Nanobody edits against the sulfur carrier protein CysO

Target, archaeal CysO: MVLEKHSWCMPKIRIRFFANFREFTKTGELEIEGDTVREILEMICNKFPGLDKILFTNGKLQPYVNIFLNGENILESNGMDNLLQPGEEIAIFPPVSGG

Starting nanobody binder, numbered sequentially along the chain: QVQLVESGGGLVQAGGSLRLSCAASGFTLSDVGVRWYRQAPGKEREWVAAISYGGSMKYYADSVKGRFTISRDNAKNTVYLQMNSLKPEDTAVYYCNVLLDVSPGDARLYWGQGTQVTVSA

The two are predicted to dock like this:
Amino acid sequence: MVLEKHSWCMPKIRIRFFANFREFTKTGELEIEGDTVREILEMICNKFPGLDKILFTNGKLQPYVNIFLNGENILESNGMDNLLQPGEEIAIFPPVSGG
Amino acid sequence: QVQLVESGGGLVQAGGSLRLSCAASGFTLSDVGVRWYRQAPGKEREWVAAISYGGSMKYYADSVKGRFTISRDNAKNTVYLQMNSLKPEDTAVYYCNVLLDVSPGDARLYWGQGTQVTVSA
């Protein structure tokens, strides 16, 4: 008799919030389980009331929101729905370039 | 004790319908988002649908959009997945989960045991 489901070990992902996102969530870092960046974003929007309106407009990611997976911009890599691996890091920050 | 129980699975012919339930105990389901996943033998788990706390936002994978509907009944502490126009490729064990805090800065998913859906040609 099998009482446990070992096949449901989702990767543990570190999320880091910077600048105004850190101020809004009141946390710099969160560990969370999830398979894709999209799922992680849905989960944190449920965890932090109002974050969805800061990150999204009409179901699309706001242009001034940068989301990086292991240092690479997920919008440029089309990585929203690719499977994550354990220990990967998602960073959420505003534009940091002055020019 | 936090617990989720899925039910409503079964054997159905292609084109048929089933309604799955995700019933929660040990916490108030209306305070959290709920997600449905499925996994067929030998395949990776697949996200299917999600519903926000309060129920105002509903999300679906492209493979089920227009056929599946997620909803919540907060009075029964339960979330439903209505599955219409079922196809053999929908055959899988279906699981629901919630995200709950274990400690500050550490949130984890809690899963049910799953309910089998089998769609015959």

All structures and binding outcomes here are predicted from models of the complex, not measured.

1. Binder Asp106, in CDR3, lies near the target's Glu31. What does p.Asp106Val do? Result: Computed binding goes up, and this design becomes the parent. Val106 only brushes target Leu30 and Glu31, so the gain probably comes from removing repulsion between two negative charges.

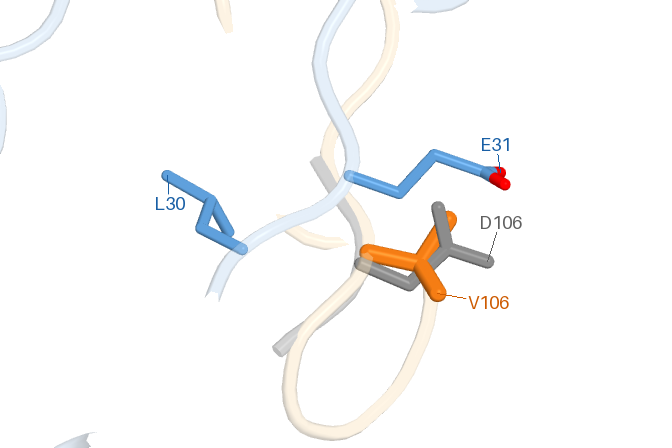
The p.Asp106Val edit beside target Leu30 and Glu31, with the old side chain gray, the new one orange and target residues blue. Only one of the repeated predictions is pictured each time, with dashes for its possible hydrogen bonds; a bond that most other predictions lack is treated as absent in the text.

2. Binder Leu99, in CDR3, rests against Ile32 on a target strand. How does p.Leu99Ile fare? Result: Computed binding drops sharply, and the parent stays. No reliable complex emerges. Isoleucine is similarly hydrophobic but branches nearer the backbone, which may spoil a close fit.

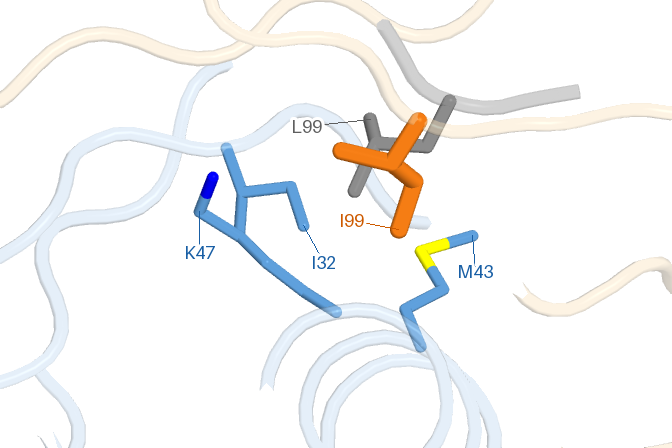
The p.Leu99Ile edit with target Ile32, Met43 and Lys47.

3. Binder Leu29 (CDR1) and Gly55 (CDR2) make no lasting target contact, while Ile51 (CDR2) grazes target Glu42 and Asn46. What follows from p.Leu29Phe, p.Ile51Asn and p.Gly55Glu together? Result: Computed binding rises, and all three carry forward. Asn51 grazes only Asn46, and the other two still lack steady contact. The contacts neither explain the gain nor single out an edit.

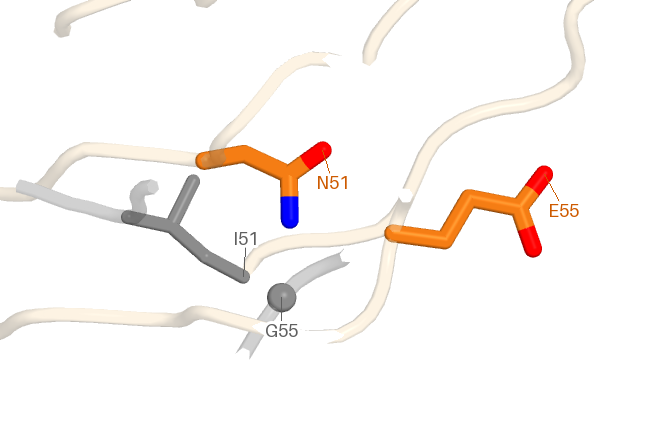
The p.Ile51Asn and p.Gly55Glu edits, with no target residue near enough to draw.

4. Binder Tyr53, in CDR2, leans on target Pro49. What happens with p.Tyr53Arg? Result: Computed binding is essentially unchanged, so the parent is kept. Arg53 also leans on Pro49, and its backbone hydrogen-bonds to target Asn46. Either long side chain can apparently supply the packing.

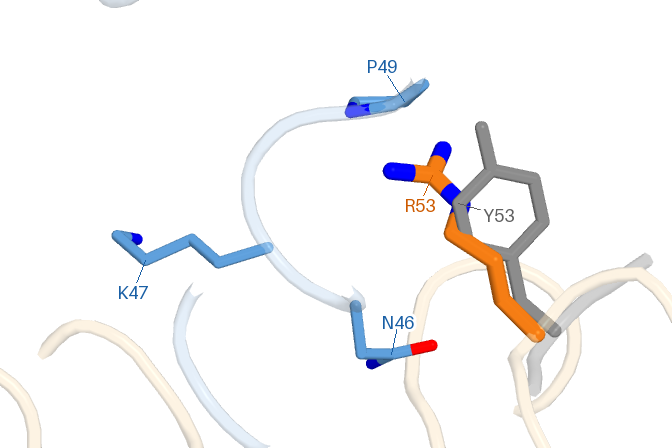
The p.Tyr53Arg edit with target Asn46, Lys47 and Pro49.

5. Binder Leu99 still contacts target Ile32. What does p.Leu99Ile do in the current parent? Result: Again computed binding goes far down, with no dependable pose, and the edit is dropped. The likely shape mismatch persists despite the changes in CDR1 and CDR2.

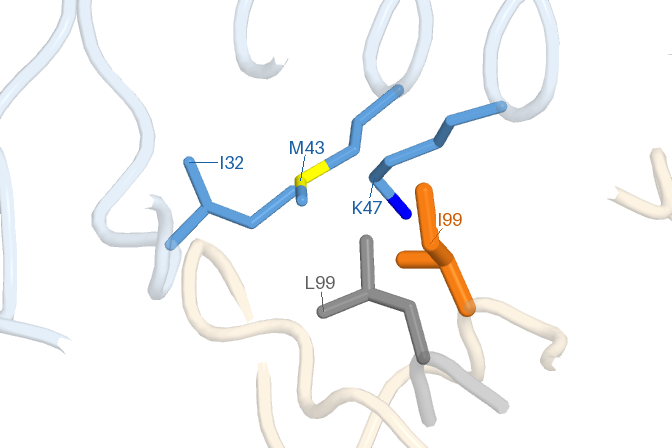
The p.Leu99Ile edit near target Ile32, Met43 and Lys47.

6. Binder Ala107, in CDR3, forms a backbone-to-backbone hydrogen bond with target Glu31. What is the effect of p.Ala107Tyr? Result: The parent stays, as computed binding falls steeply. The binder's placement becomes uncertain. A large ring may not fit where the two backbones come so close.

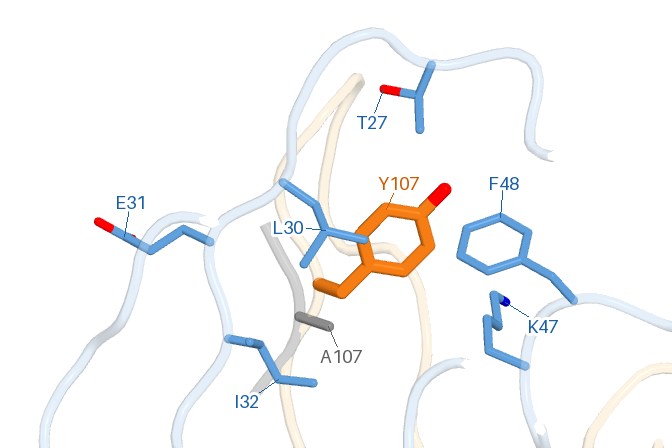
The p.Ala107Tyr edit with target Thr27, Leu30, Glu31, Ile32, Lys47 and Phe48.

7. In the binder's CDR3, Leu99 contacts target Ile32, Arg108 lies against Glu33, and Tyr110 skims Glu4. How do p.Leu99Phe, p.Arg108Leu and p.Tyr110Ser fare together? Result: Computed binding goes down a long way, and none is kept. No convincing complex forms. Crowding at position 99 or losing a positive charge beside an acidic strand could be responsible, but the edits cannot be separated.

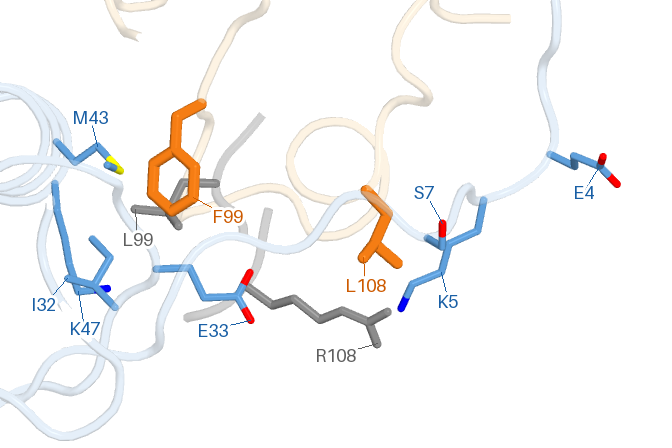
The p.Leu99Phe and p.Arg108Leu edits with target residues including Ile32, Glu33, Met43 and Lys47.

8. In the binder's CDR2, Asn51 grazes target Asn46, Glu55 has no stable contact, and Met57 grazes Asp52. What comes of p.Asn51Ile, p.Glu55Gly and p.Met57Arg? Result: A large fall in computed binding leaves the parent in place. The pose is unreliable. Two edits restore residues that earlier designs tolerated, which casts suspicion on Arg57, though it is not tested alone.

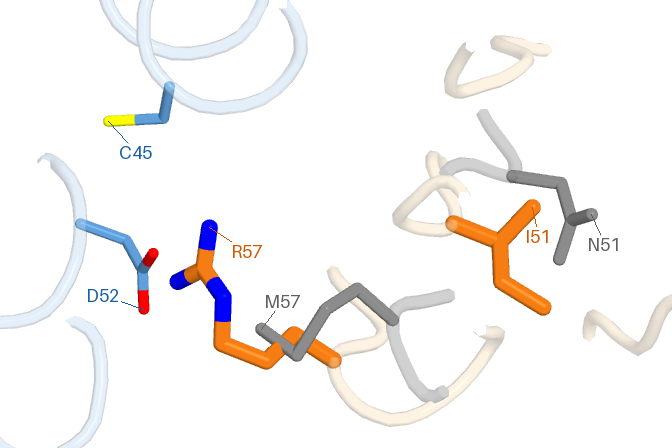
The p.Met57Arg and p.Asn51Ile edits with target Cys45 and Asp52.

9. Binder Ala107 pairs its backbone with that of target Glu31. What does p.Ala107Val do? Result: Computed binding plunges, and alanine stays. The model finds no trustworthy pose. Valine is much smaller than tyrosine, so even modest added bulk seems to obstruct this pairing.

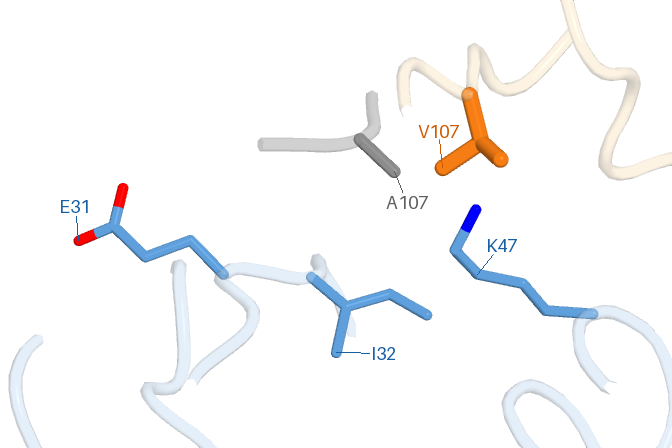
The p.Ala107Val edit with target Glu31, Ile32 and Lys47.

10. Binder Leu109, in CDR3, nestles against target Met10, Glu33 and Met43, and its backbone hydrogen-bonds to Glu33. What happens with p.Leu109Pro? Result: Computed binding is far lower, so the parent stands. No pose is well supported. Proline lacks a backbone NH and leucine's reach, so it plausibly disrupts both hydrogen bonding and packing.

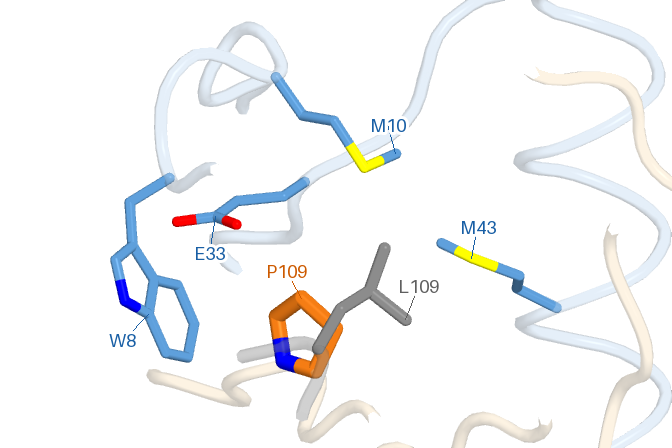
The p.Leu109Pro edit with target Trp8, Met10, Glu33 and Met43.

11. Binder Val32 (CDR1) skims target Asn46, Lys58 (CDR2) has no steady contact, and Leu109 sits against target Met10, Glu33 and Met43. What follows from p.Val32Tyr, p.Lys58Thr and p.Leu109Phe? Result: All three are discarded, because computed binding goes down heavily. The complex cannot be placed reliably. Phenylalanine may overfill leucine's space, though either other edit could contribute.

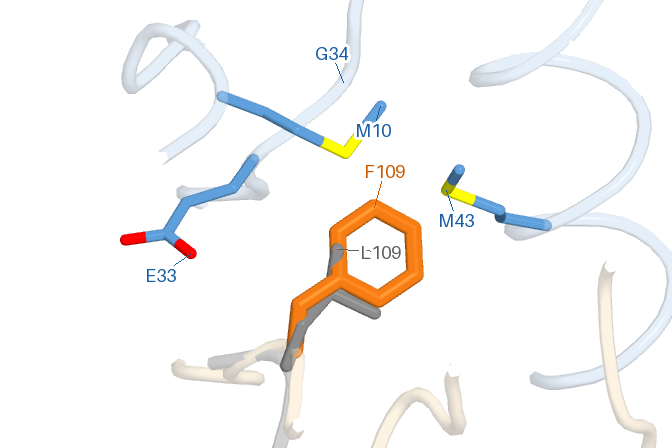
The p.Leu109Phe edit with target Met10, Glu33, Gly34 and Met43.

12. Binder Gly33, in CDR1, hydrogen-bonds through its backbone to Asn46 on a target helix. How does p.Gly33Tyr fare? Result: Computed binding falls a long way, and the parent is retained. Tyr33 presses on Asn46 in place of the hydrogen bond, and the binder shifts. Its Val106 gains packing on target Glu31, but Arg35 and Ala50 lose theirs on Glu42, as does Tyr37 on Trp8. The ring probably wedges the surfaces apart.

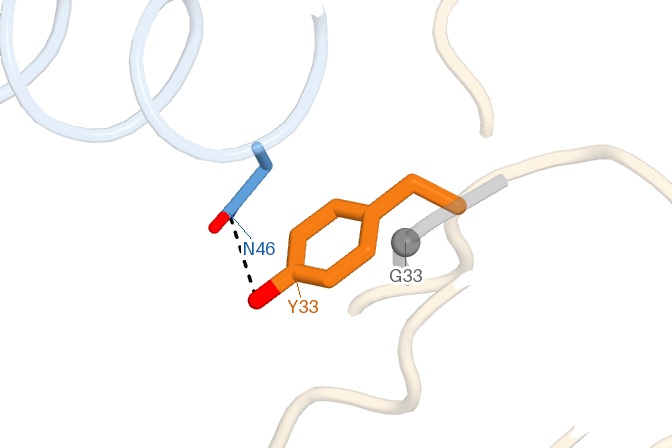
The p.Gly33Tyr edit with target Asn46.

13. Binder Ala107 retains its backbone bond to target Glu31. What is the effect of p.His substitution there, written p.Ala107His? Result: Down goes computed binding, by a wide margin, and the parent stays. There is no credible pose. Aromatic, aliphatic and polar replacements all fare poorly, suggesting that size is the constraint.

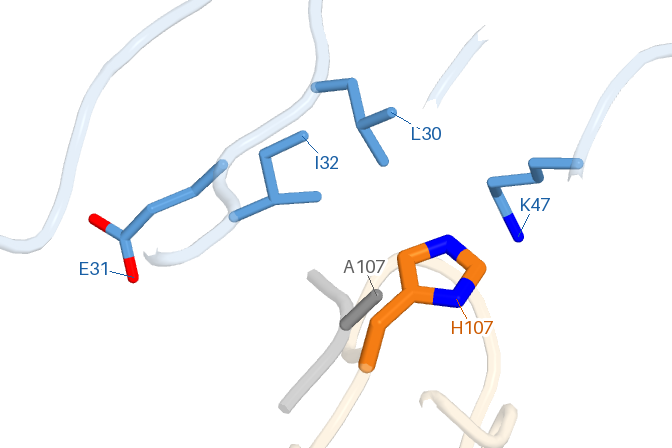
The p.Ala107His variant laid onto the parent's pose, with target Leu30, Glu31, Ile32 and Lys47.

14. Binder Tyr59, in CDR2, lightly touches target Asp52. What does p.Tyr59His do? Result: Computed binding goes up, making this the parent. His59 has no steady target contact, but binder Met57 now packs against target Glu42, while Tyr53 leaves Pro49. The smaller ring may let CDR2 settle differently against the helix.

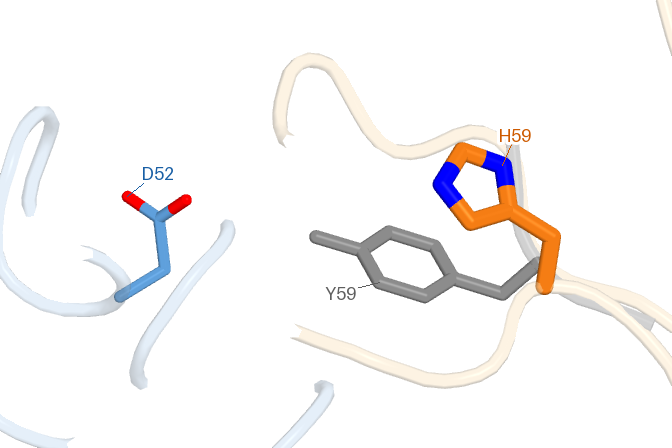
The p.Tyr59His edit with target Asp52.

15. Binder Asp101, in CDR3, forms a salt bridge with target Lys47. What happens with p.Asp101Glu? Result: Computed binding drops steeply, so aspartate is kept. The pose is no longer dependable. The charge is the same, so the extra carbon may misplace the acid group or crowd the loop.

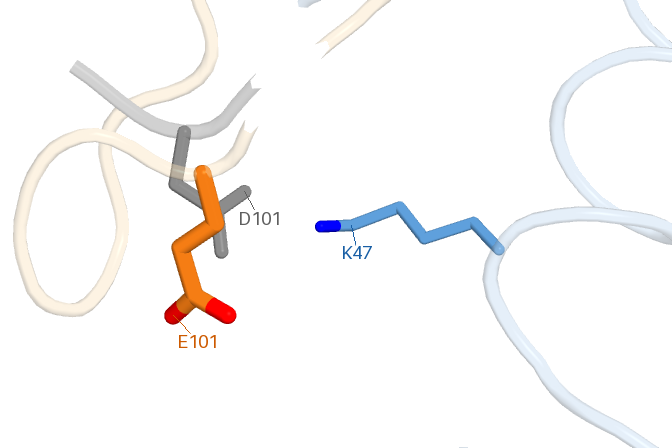
The p.Asp101Glu variant laid onto the parent's pose, with target Lys47.

16. Binder Leu109 still contacts target Met10 and Met43 and hydrogen-bonds to Glu33. How does p.Leu109Pro fare in this parent? Result: Once more computed binding sinks sharply, without a reliable complex, and the parent remains. The CDR2 change evidently cannot offset the likely damage to backbone bonding and packing.

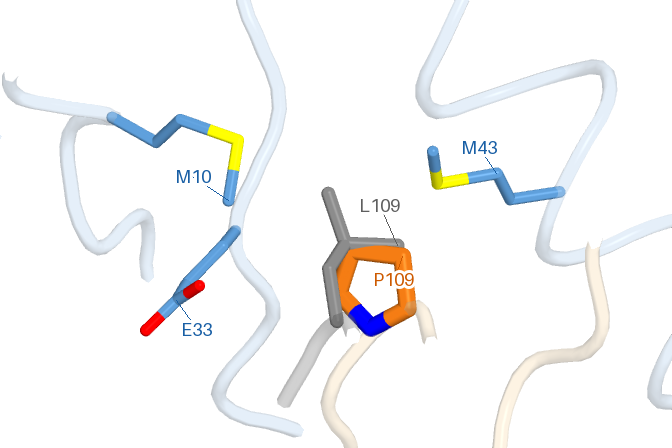
The p.Leu109Pro edit near target Met10, Glu33 and Met43.

17. Binder Arg35 (CDR1) packs against target Glu42 and Met43 and forms a salt bridge with Glu42. Leu99 contacts target Ile32, and Gly105 (CDR3) pairs backbones with Glu31. What comes of p.Arg35Thr, p.Leu99Met and p.Gly105Tyr? Result: Computed binding goes far down, and none is adopted. Thr35 merely grazes target Asn46, Met99 reaches Ile32, Met43 and Lys47, and Tyr105 keeps the backbone bond. The binder shifts, gaining contacts through Ser52, Tyr53 and Val106, while its framework loses packing on target Glu39 and a hydrogen bond to Cys9. The lost salt bridge is a plausible cause, but is not isolated.

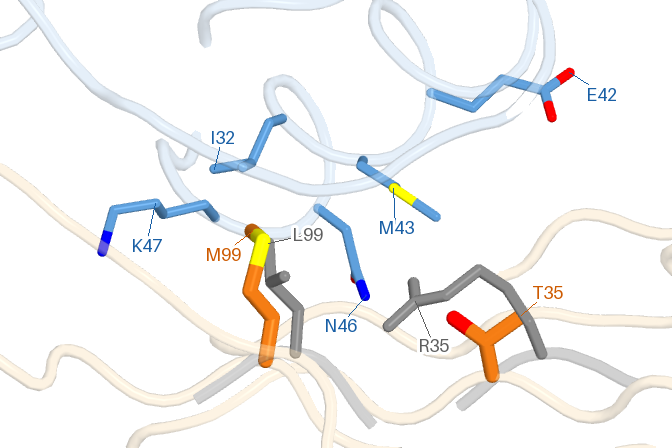
The p.Leu99Met and p.Arg35Thr edits with target Ile32, Glu42, Met43, Asn46 and Lys47.

The best design overall comes from trial 14 and carries p.Leu29Phe, p.Ile51Asn, p.Gly55Glu, p.Tyr59His and p.Asp106Val. Its computed binding is far above the starting design's, and its interface is modelled with confidence.

Final design: QVQLVESGGGLVQAGGSLRLSCAASGFTFSDVGVRWYRQAPGKEREWVAANSYGESMKHYADSVKGRFTISRDNAKNTVYLQMNSLKPEDTAVYYCNVLLDVSPGVARLYWGQGTQVTVSA

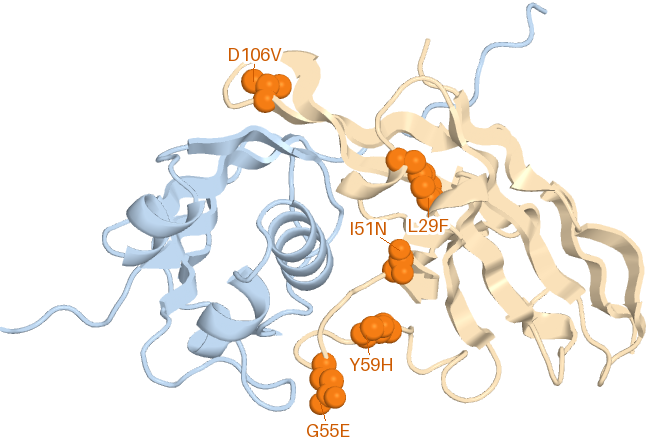
The final complex, with the target pale blue, the binder pale orange and side chains that differ from the start as orange spheres.

Against CysO, the predictions favor a CDR3 that lies closely along the target strand from Glu31 to Glu33. Binder Gly105 and Ala107 supply backbone hydrogen bonds, with a small side chain at 107 and an uncharged one at 106. Leucines suit binder positions 99 and 109, against target Ile32, Met10 and Met43.

On the target helix, the favored design pairs binder Arg35 with Glu42 and the short Asp101 with Lys47, and keeps glycine at binder position 33. The binder's framework also contributes, though no trial edits it: Tyr37, Arg45, Tyr95 and Trp111 surround target Trp8, Trp47 rests on Glu39, and Arg45 forms a salt bridge with Asp35.

The predictions argue against an acid at binder position 106, bulk at 33 or 107, isoleucine at 99, proline at 109 and glutamate at 101. The computed gains come from residues with little direct target contact, while the close-fitting core is left intact.